Student: What surface does the binder cover on this target, a winged helix DNA-binding protein from Eubacteriales?

Tutor: A mostly helical one, with hydrophobic and aromatic side chains among charged and polar ones. All structures and outcomes here are computed, and none has been checked by experiment.

Student: Here is the target sequence: MDRKTLQIINASNHSIIKLRGVYADWSRRHNINYNEMLVLYTIRENGYCTQKQVCDNYLLPRQTIHNVISRMREQGYLILEPEKGEGREKAFVLTEKGRKYAETFFCSLASIEEASVKRFGYEKIQMLTELMKEYQEILASCVEQEAGGSRDGNKQ

And the starting binder: MSFMALLNALFRAALRYLPSRFPELEDPDIADELFNEGRNEPFDAFLDAEIAYYARLEDGEDPAEAEENYRRARENLRDAIRRAAQ

The predicted pose of the binder on its target:
Amino acid sequence: MDRKTLQIINASNHSIIKLRGVYADWSRRHNINYNEMLVLYTIRENGYCTQKQVCDNYLLPRQTIHNVISRMREQGYLILEPEKGEGREKAFVLTEKGRKYAETFFCSLASIEEASVKRFGYEKIQMLTELMKEYQEILASCVEQEAGGSRDGNKQ
Amino acid sequence: MSFMALLNALFRAALRYLPSRFPELEDPDIADELFNEGRNEPFDAFLDAEIAYYARLEDGEDPAEAEENYRRARENLRDAIRRAAQ
Repeated sequence: MDRKTLQIINASNHSIIKLRGVYADWSRRHNINYNEMLVLYTIRENGYCTQKQVCDNYLLPRQTIHNVISRMREQGYLILEPEKGEGREKAFVLTEKGRKYAETFFCSLASIEEASVKRFGYEKIQMLTELMKEYQEILASCVEQEAGGSRDGNKQ
Repeated sequence: MSFMALLNALFRAALRYLPSRFPELEDPDIADELFNEGRNEPFDAFLDAEIAYYARLEDGEDPAEAEENYRRARENLRDAIRRAAQ
């Protein structure tokens, strides 16, 4: 790989890591574990979460997310939602206590996200999201082709 | 796929690039320990030093000071990664 290509990849990876770091810094300032924040974020998006959803979406170990969900259940923040389960995957929703706990975090996060998108530009954030999706799909395809020798890569 | 999911998937892919230099970062738990505080000053210093070093090389300037800064920042980052692994 030539030096210019390597520099472009490094700059891209650095930008991705630092962007995620903004969310991680925010969660630290609010005394919420980053992986707990991802569970809450999933519930905000979907109304519920499963361990599989969180692990698959964020590429996290199942034991890590199991421990996070178990602790949130012990604190009274999460409860099983039988009607939302997917096969053998249990679904969890916020209790009233959990909703109050999460509300201050998501009011702050929504305000920061809204202010940031307004300043950055709605067209720019849409373009960024589309580019991230395209790059993620191409990269995943290239990883799959290397691993499978491309014979059974149609499960993309 | 939501923006947050895309960001974190690309974050994990970006971390795979680092293990050729920092093999401990293949373990997601070590990477999470290092980066879940939101800022990691050894990592930021390492990337800044790397950018400065390659900029000096590309401009054809004497890179010696930038190379020493890059080497020192790399050592500091390696130490931070090892502490996160404990």

Mutations are in the binder, and each variant is compared with the parent, the best design so far. What does F43I+L47S do in helix 3?

Tutor: It is predicted to be harmful. Phe43 rests on the target's Ile17, whereas isoleucine only grazes the target's His14. Ser47 still meets His14, as leucine does. Less hydrophobic cover may be the cost, but the two mutations cannot be separated.

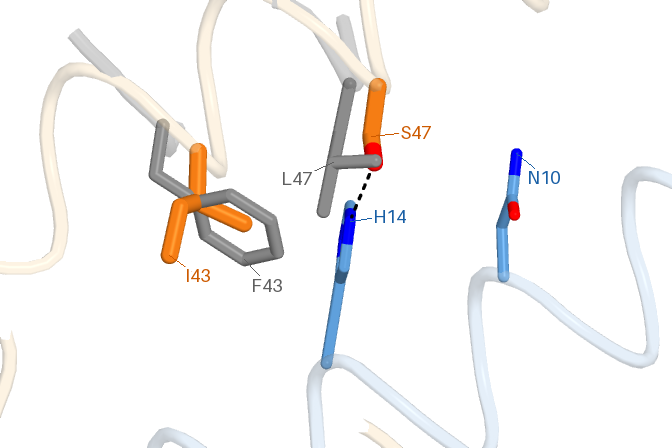
F43I+L47S near the target's Asn10 and His14, with the old binder laid onto the new pose; old side chains are gray, new ones orange and target residues blue. The close-ups each come from a single predicted structure, whose polar contacts are dashed; the text goes by what most predictions agree on, which may be fewer bonds.

Student: What about N40E, also in helix 3?

Tutor: The prediction is strongly helpful, and this becomes the parent. Asn40 has no steady contact, while glutamate just brushes the target's Arg28. Elsewhere, the binder's Glu58 gains a salt bridge to the target's Arg3. Extra negative charge may suit these arginines, though so light a touch hardly explains the size of the gain.

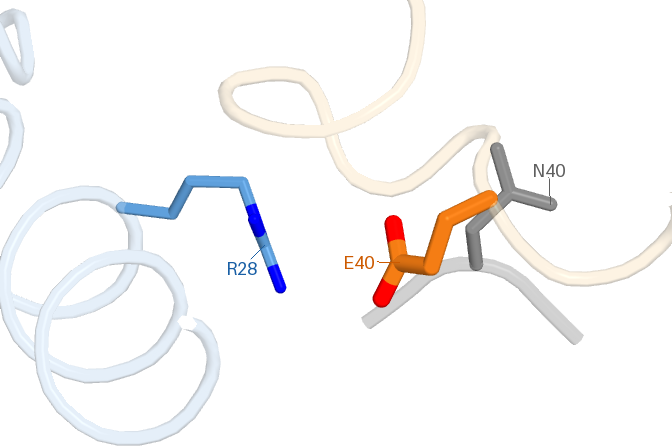
N40E beside the target's Arg28.

Student: And P19R in helix 1?

Tutor: It is predicted to be helpful and is carried forward too. Neither proline nor arginine holds a steady target contact here. The binder's Tyr17 gains the target's Ile9, while the Glu58 bridge disappears. Proline lacks the backbone NH that helices use for hydrogen bonding, so replacing it may steady this helix.

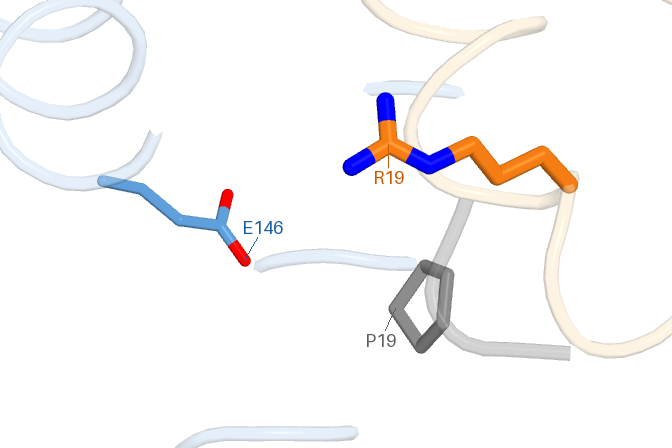
P19R and the target's Glu146, with the old binder laid onto the new pose.

Student: How does R12Y fare in the same helix?

Tutor: It comes out as harmful in the prediction. Arg12 lies against the target's Leu59, close to the like charge of the target's Arg20. Tyrosine removes that charge and shifts to Leu60, but the binder's Ser2 loses its hydrogen bond to the target's Glu45. Removing an apparent repulsion does not guarantee a gain.

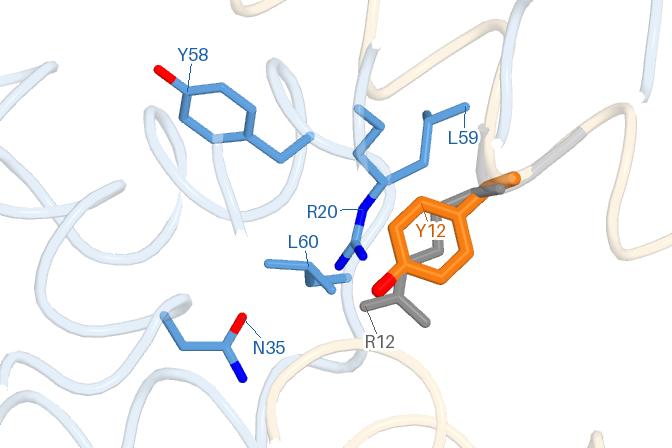
R12Y among the target's Arg20, Asn35, Tyr58, Leu59 and Leu60.

Student: What happens with L10I+D44Q?

Tutor: The pair is predicted to be very harmful. In helix 1, Leu10 nestles against the target's Ile16, Met132, Tyr135 and Gln136, and isoleucine loses Tyr135. In helix 3, Asp44 forms a salt bridge with the target's Lys18, which neutral glutamine only skims. Either change could be responsible.

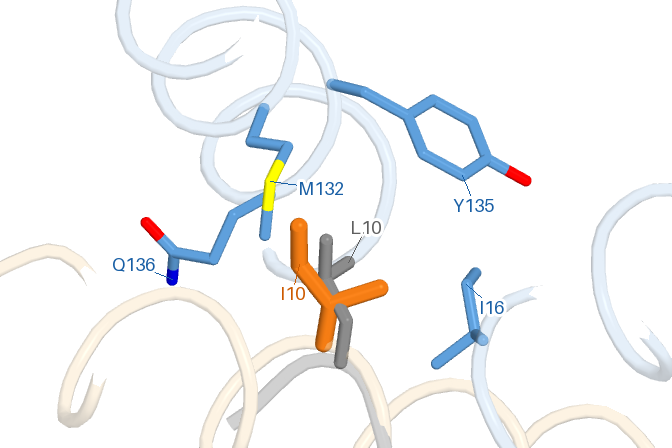
L10I with the target's Ile16, Met132, Tyr135 and Gln136.

Student: And M4F+N8Q, both in helix 1?

Tutor: Together they are predicted to be harmful. Phe4 keeps methionine's contacts with the target's Tyr23 and Tyr41 and adds Met37 and Leu38. The longer Gln8 stays on the target's Tyr58 and reaches Leu60, but loses asparagine's hydrogen bond to Tyr34. The Ser2 bond also goes. The added packing may not repay those losses, though neither mutation is judged alone.

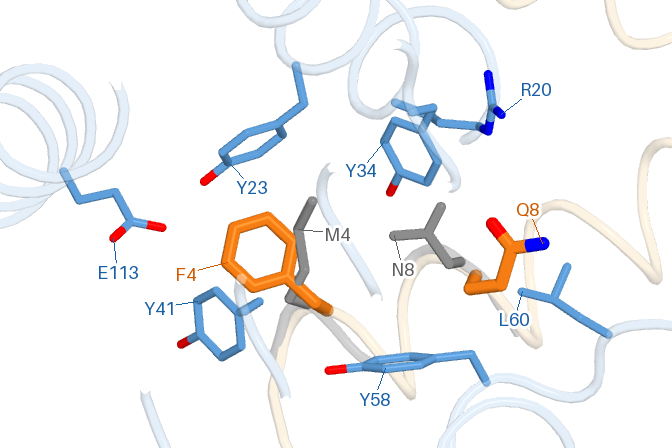
M4F+N8Q with target residues including Tyr23, Tyr34, Tyr41 and Tyr58.

Student: What does L7S+L57Q do?

Tutor: A very harmful effect is predicted. Leu7, in helix 1, sits among the target's Leu19, Arg20, Tyr23 and Met132. Serine hydrogen bonds to the target's Tyr34 but gives up Tyr23 and Met132, probably leaving a greasy space underfilled. In helix 3, Gln57 loses leucine's contact with the target's Arg3, so the cost may be shared.

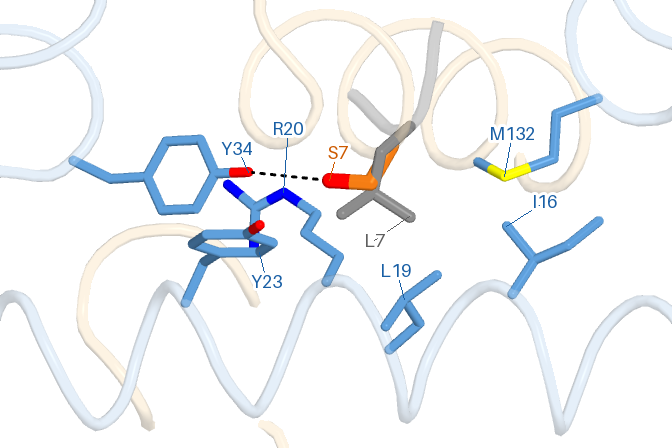
L7S with the target's Ile16, Leu19, Arg20, Tyr23, Tyr34 and Met132.

Student: How about S20E in helix 1?

Tutor: That is predicted to be harmless, with no real gain, so the parent stays. Neither serine nor glutamate touches the target steadily, which probably explains the tolerance.

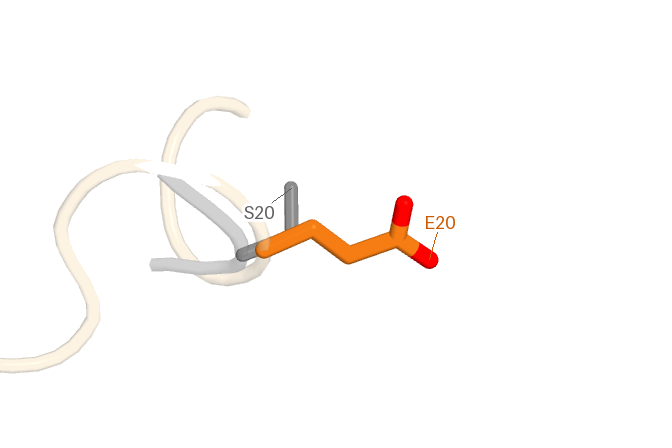
S20E, with no target residue close enough to draw.

Student: And P28Q+L57E?

Tutor: This variant is predicted to be very harmful. Pro28, in helix 2, leans on the target's Pro61, and glutamine loses that contact. Glu57 has no steady hold on the target's Arg3, despite the opposite charge. Both variants that replace Leu57 do badly, but each carries a second mutation.

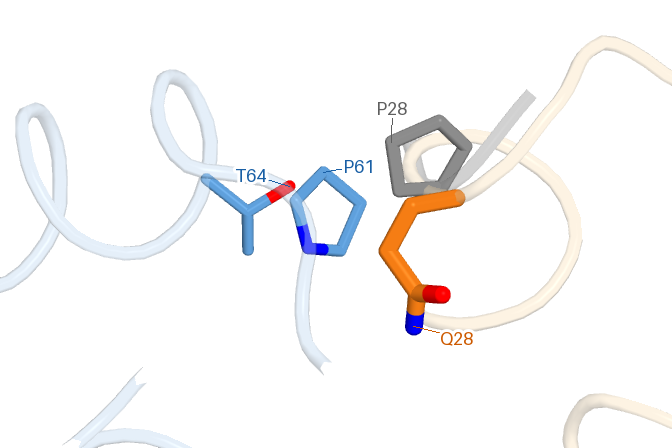
P28Q near the target's Pro61 and Thr64.

Student: What about L7Q+L10V in helix 1?

Tutor: The predicted effect is very harmful. In the parent, both leucines meet the target's Met132 and its neighbors. The variant has no reliable binding arrangement, so its contacts cannot be read. Making one side chain polar and shortening the other plausibly undermines this hydrophobic patch.

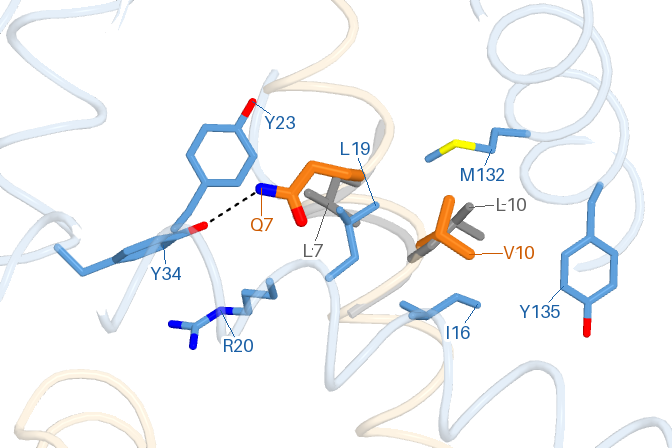
L7Q+L10V with target residues including Ile16, Leu19, Tyr23 and Met132.

Student: What comes of F11Y+I51Q?

Tutor: It is predicted to be helpful and becomes the parent. In helix 1, Tyr11 keeps phenylalanine's contacts with the target's Ile17 and Arg20. In helix 3, Ile51 only grazes the target's His14, and glutamine makes no steady contact. Elsewhere, the binder's Met4 gains the target's Tyr58, Asp29 hydrogen bonds to Thr64, and Asp32 bridges to Arg20. The benefit may be indirect, and neither mutation can take the credit alone.

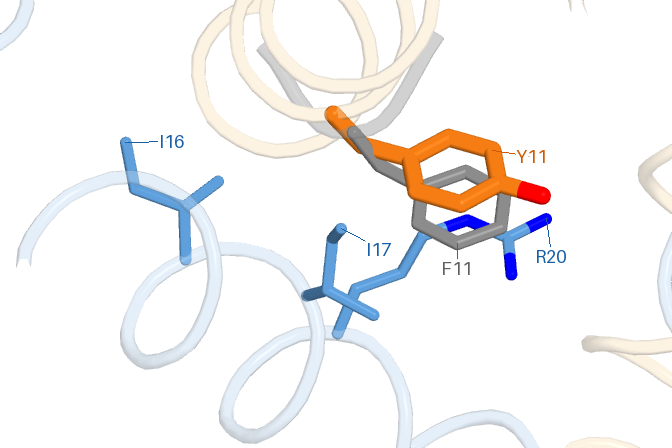
F11Y beside the target's Ile16, Ile17 and Arg20.

Student: How does D44E do in helix 3?

Tutor: It is very harmful, by prediction. Asp44 hydrogen bonds to the target's His14 and forms the Lys18 salt bridge, whereas glutamate barely reaches either. The charge is unchanged, so the extra methylene probably misplaces the carboxylate. The longer glutamine also fails to hold these partners.

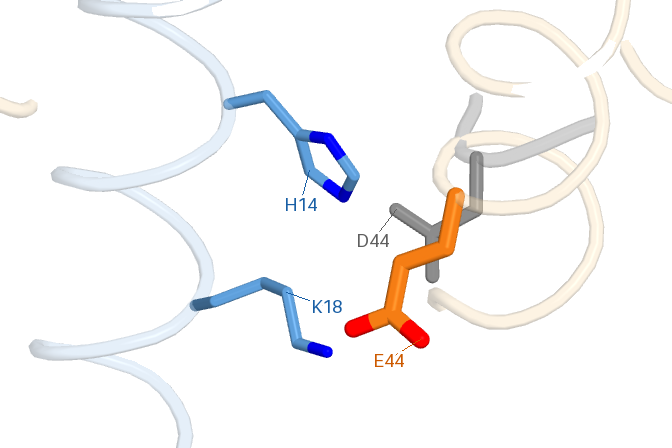
D44E with the target's His14 and Lys18.

Student: And L10Q in helix 1?

Tutor: The model predicts it to be harmful. Glutamine keeps the target's Ile16 and Met132 and hydrogen bonds to the Met132 backbone, but loses Tyr135 and Gln136. The binder also loses Leu7's contact with Met132 and a salt bridge that Arg19 makes to the target's Glu146 in this parent. Since isoleucine loses Tyr135 too, leucine's shape seems to matter along with its hydrophobicity.

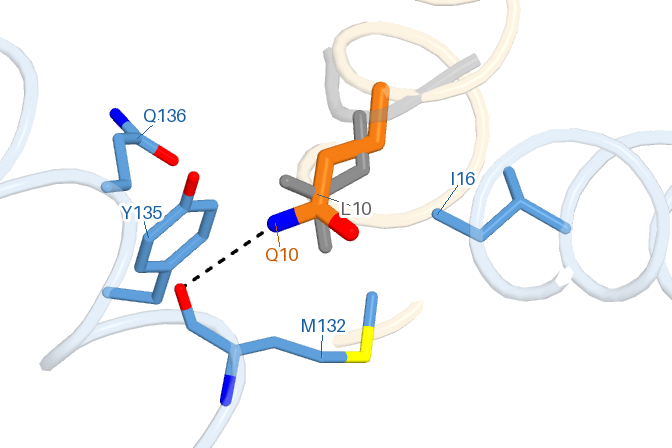
L10Q among the target's Ile16, Met132, Tyr135 and Gln136.

Student: What does D32Y do in helix 2?

Tutor: It is predicted to be very harmful. Aspartate's salt bridge to the target's Arg20 is traded for tyrosine's packing on Ala24 and Arg28 and a hydrogen bond to Arg28. The binder's Met4 also loses the target's Leu38 and Tyr58. The new contacts apparently cannot make up for these losses.

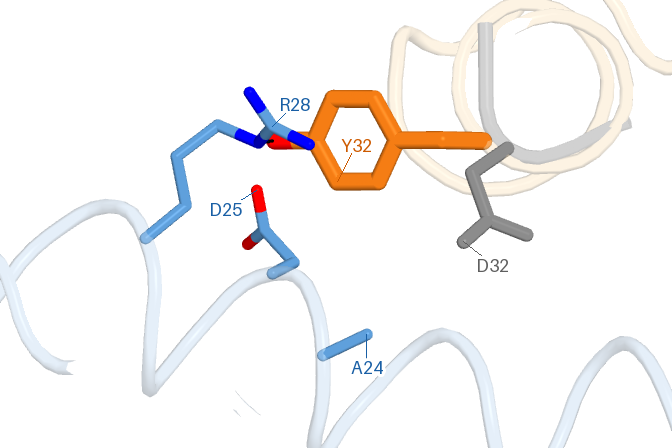
D32Y near the target's Ala24, Asp25 and Arg28, with the old binder laid onto the new pose.

Student: What about A5T+D32L?

Tutor: The prediction for this pair is very harmful. In helix 1, threonine skims the target's Asn57 and Tyr58 much as alanine does. Leu32 loses the Arg20 bridge and finds no steady partner. Given the tyrosine result, losing that negative charge is the likelier cause, although Thr5 is not cleared.

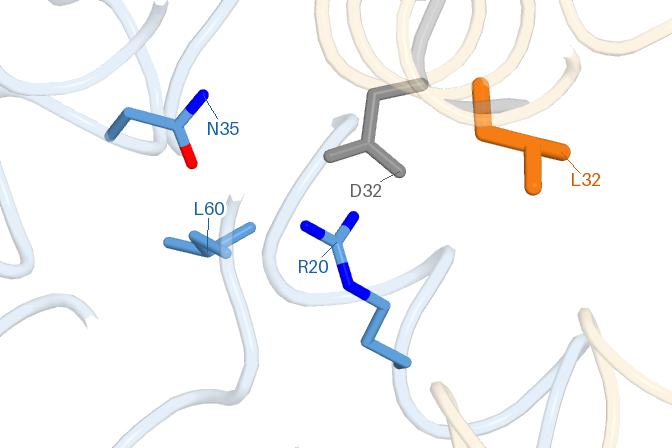
D32L with the target's Arg20, Asn35 and Leu60.

Student: And M4A in helix 1?

Tutor: Alanine there is predicted to be very harmful. Met4 spans the target's Tyr23, Leu38, Tyr41 and Tyr58, while alanine keeps only Tyr41. The binder's Ser2 and Asn8 lose their hydrogen bonds to Glu45 and Tyr34, suggesting that filling this pocket helps seat the start of the helix.

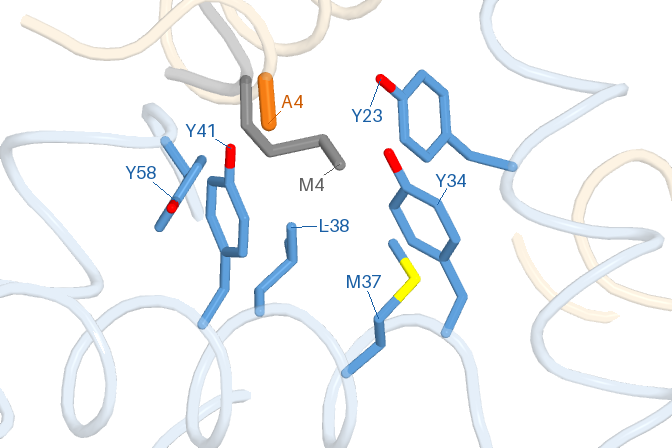
M4A with the target's Tyr23, Tyr34, Met37, Leu38, Tyr41 and Tyr58.

Student: How does M4I compare?

Tutor: It is predicted to be harmful, though less so than alanine. Isoleucine keeps the target's Tyr23, Leu38 and Tyr41 but misses Tyr58, and the binder's Arg19 and Asp32 salt bridges go. Hydrophobic bulk appears to help, with flexible, unbranched methionine fitting better.

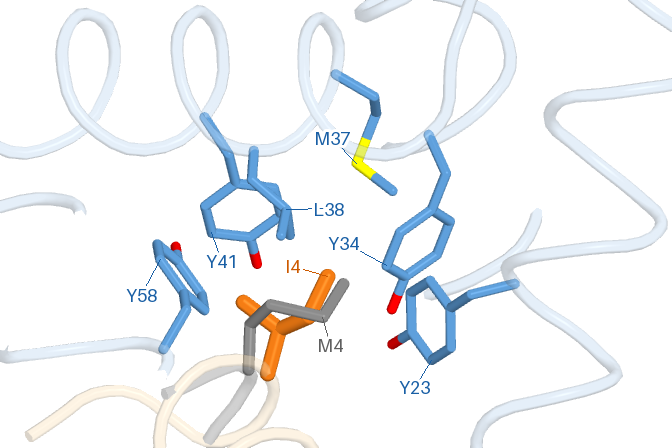
M4I with the target's Tyr23, Tyr34, Met37, Leu38, Tyr41 and Tyr58.

Student: Which design is best overall?

Tutor: The one carrying N40E+P19R+F11Y+I51Q, which is predicted to be far better than the start and has a confidently modelled interface.

Its sequence is: MSFMALLNALYRAALRYLRSRFPELEDPDIADELFNEGREEPFDAFLDAEQAYYARLEDGEDPAEAEENYRRARENLRDAIRRAAQ

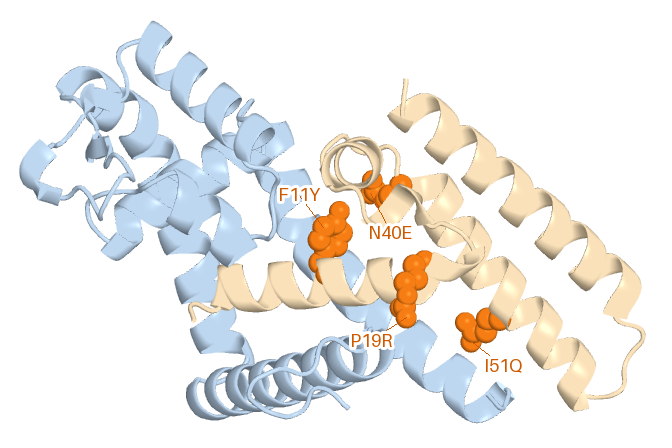
The final complex, with the target pale blue, the binder pale orange and side chains that differ from the start as orange spheres.

Student: So what does this target want from a binder?

Tutor: The predictions favor a hydrophobic face on helix 1. That means methionine at 4 in the target's tyrosine-lined pocket, leucines at 7 and 10 around its Met132, and an aromatic ring at 11 against its Ile17 and Arg20.

Around that face, they favor aspartate at 32 for the target's Arg20 and aspartate at 44 for its His14 and Lys18. Glutamate at 40 and arginine at 19 help, for less certain reasons, and arginine is preferred to tyrosine at 12. Paired mutations give weaker support for keeping Asn8, Pro28, Phe43, Leu47 and Leu57, while position 20 tolerates glutamate.

They weigh against shrinking the hydrophobic anchors or making them polar, lengthening Asp44, and giving up the charge at 32, even when the replacement offers new contacts.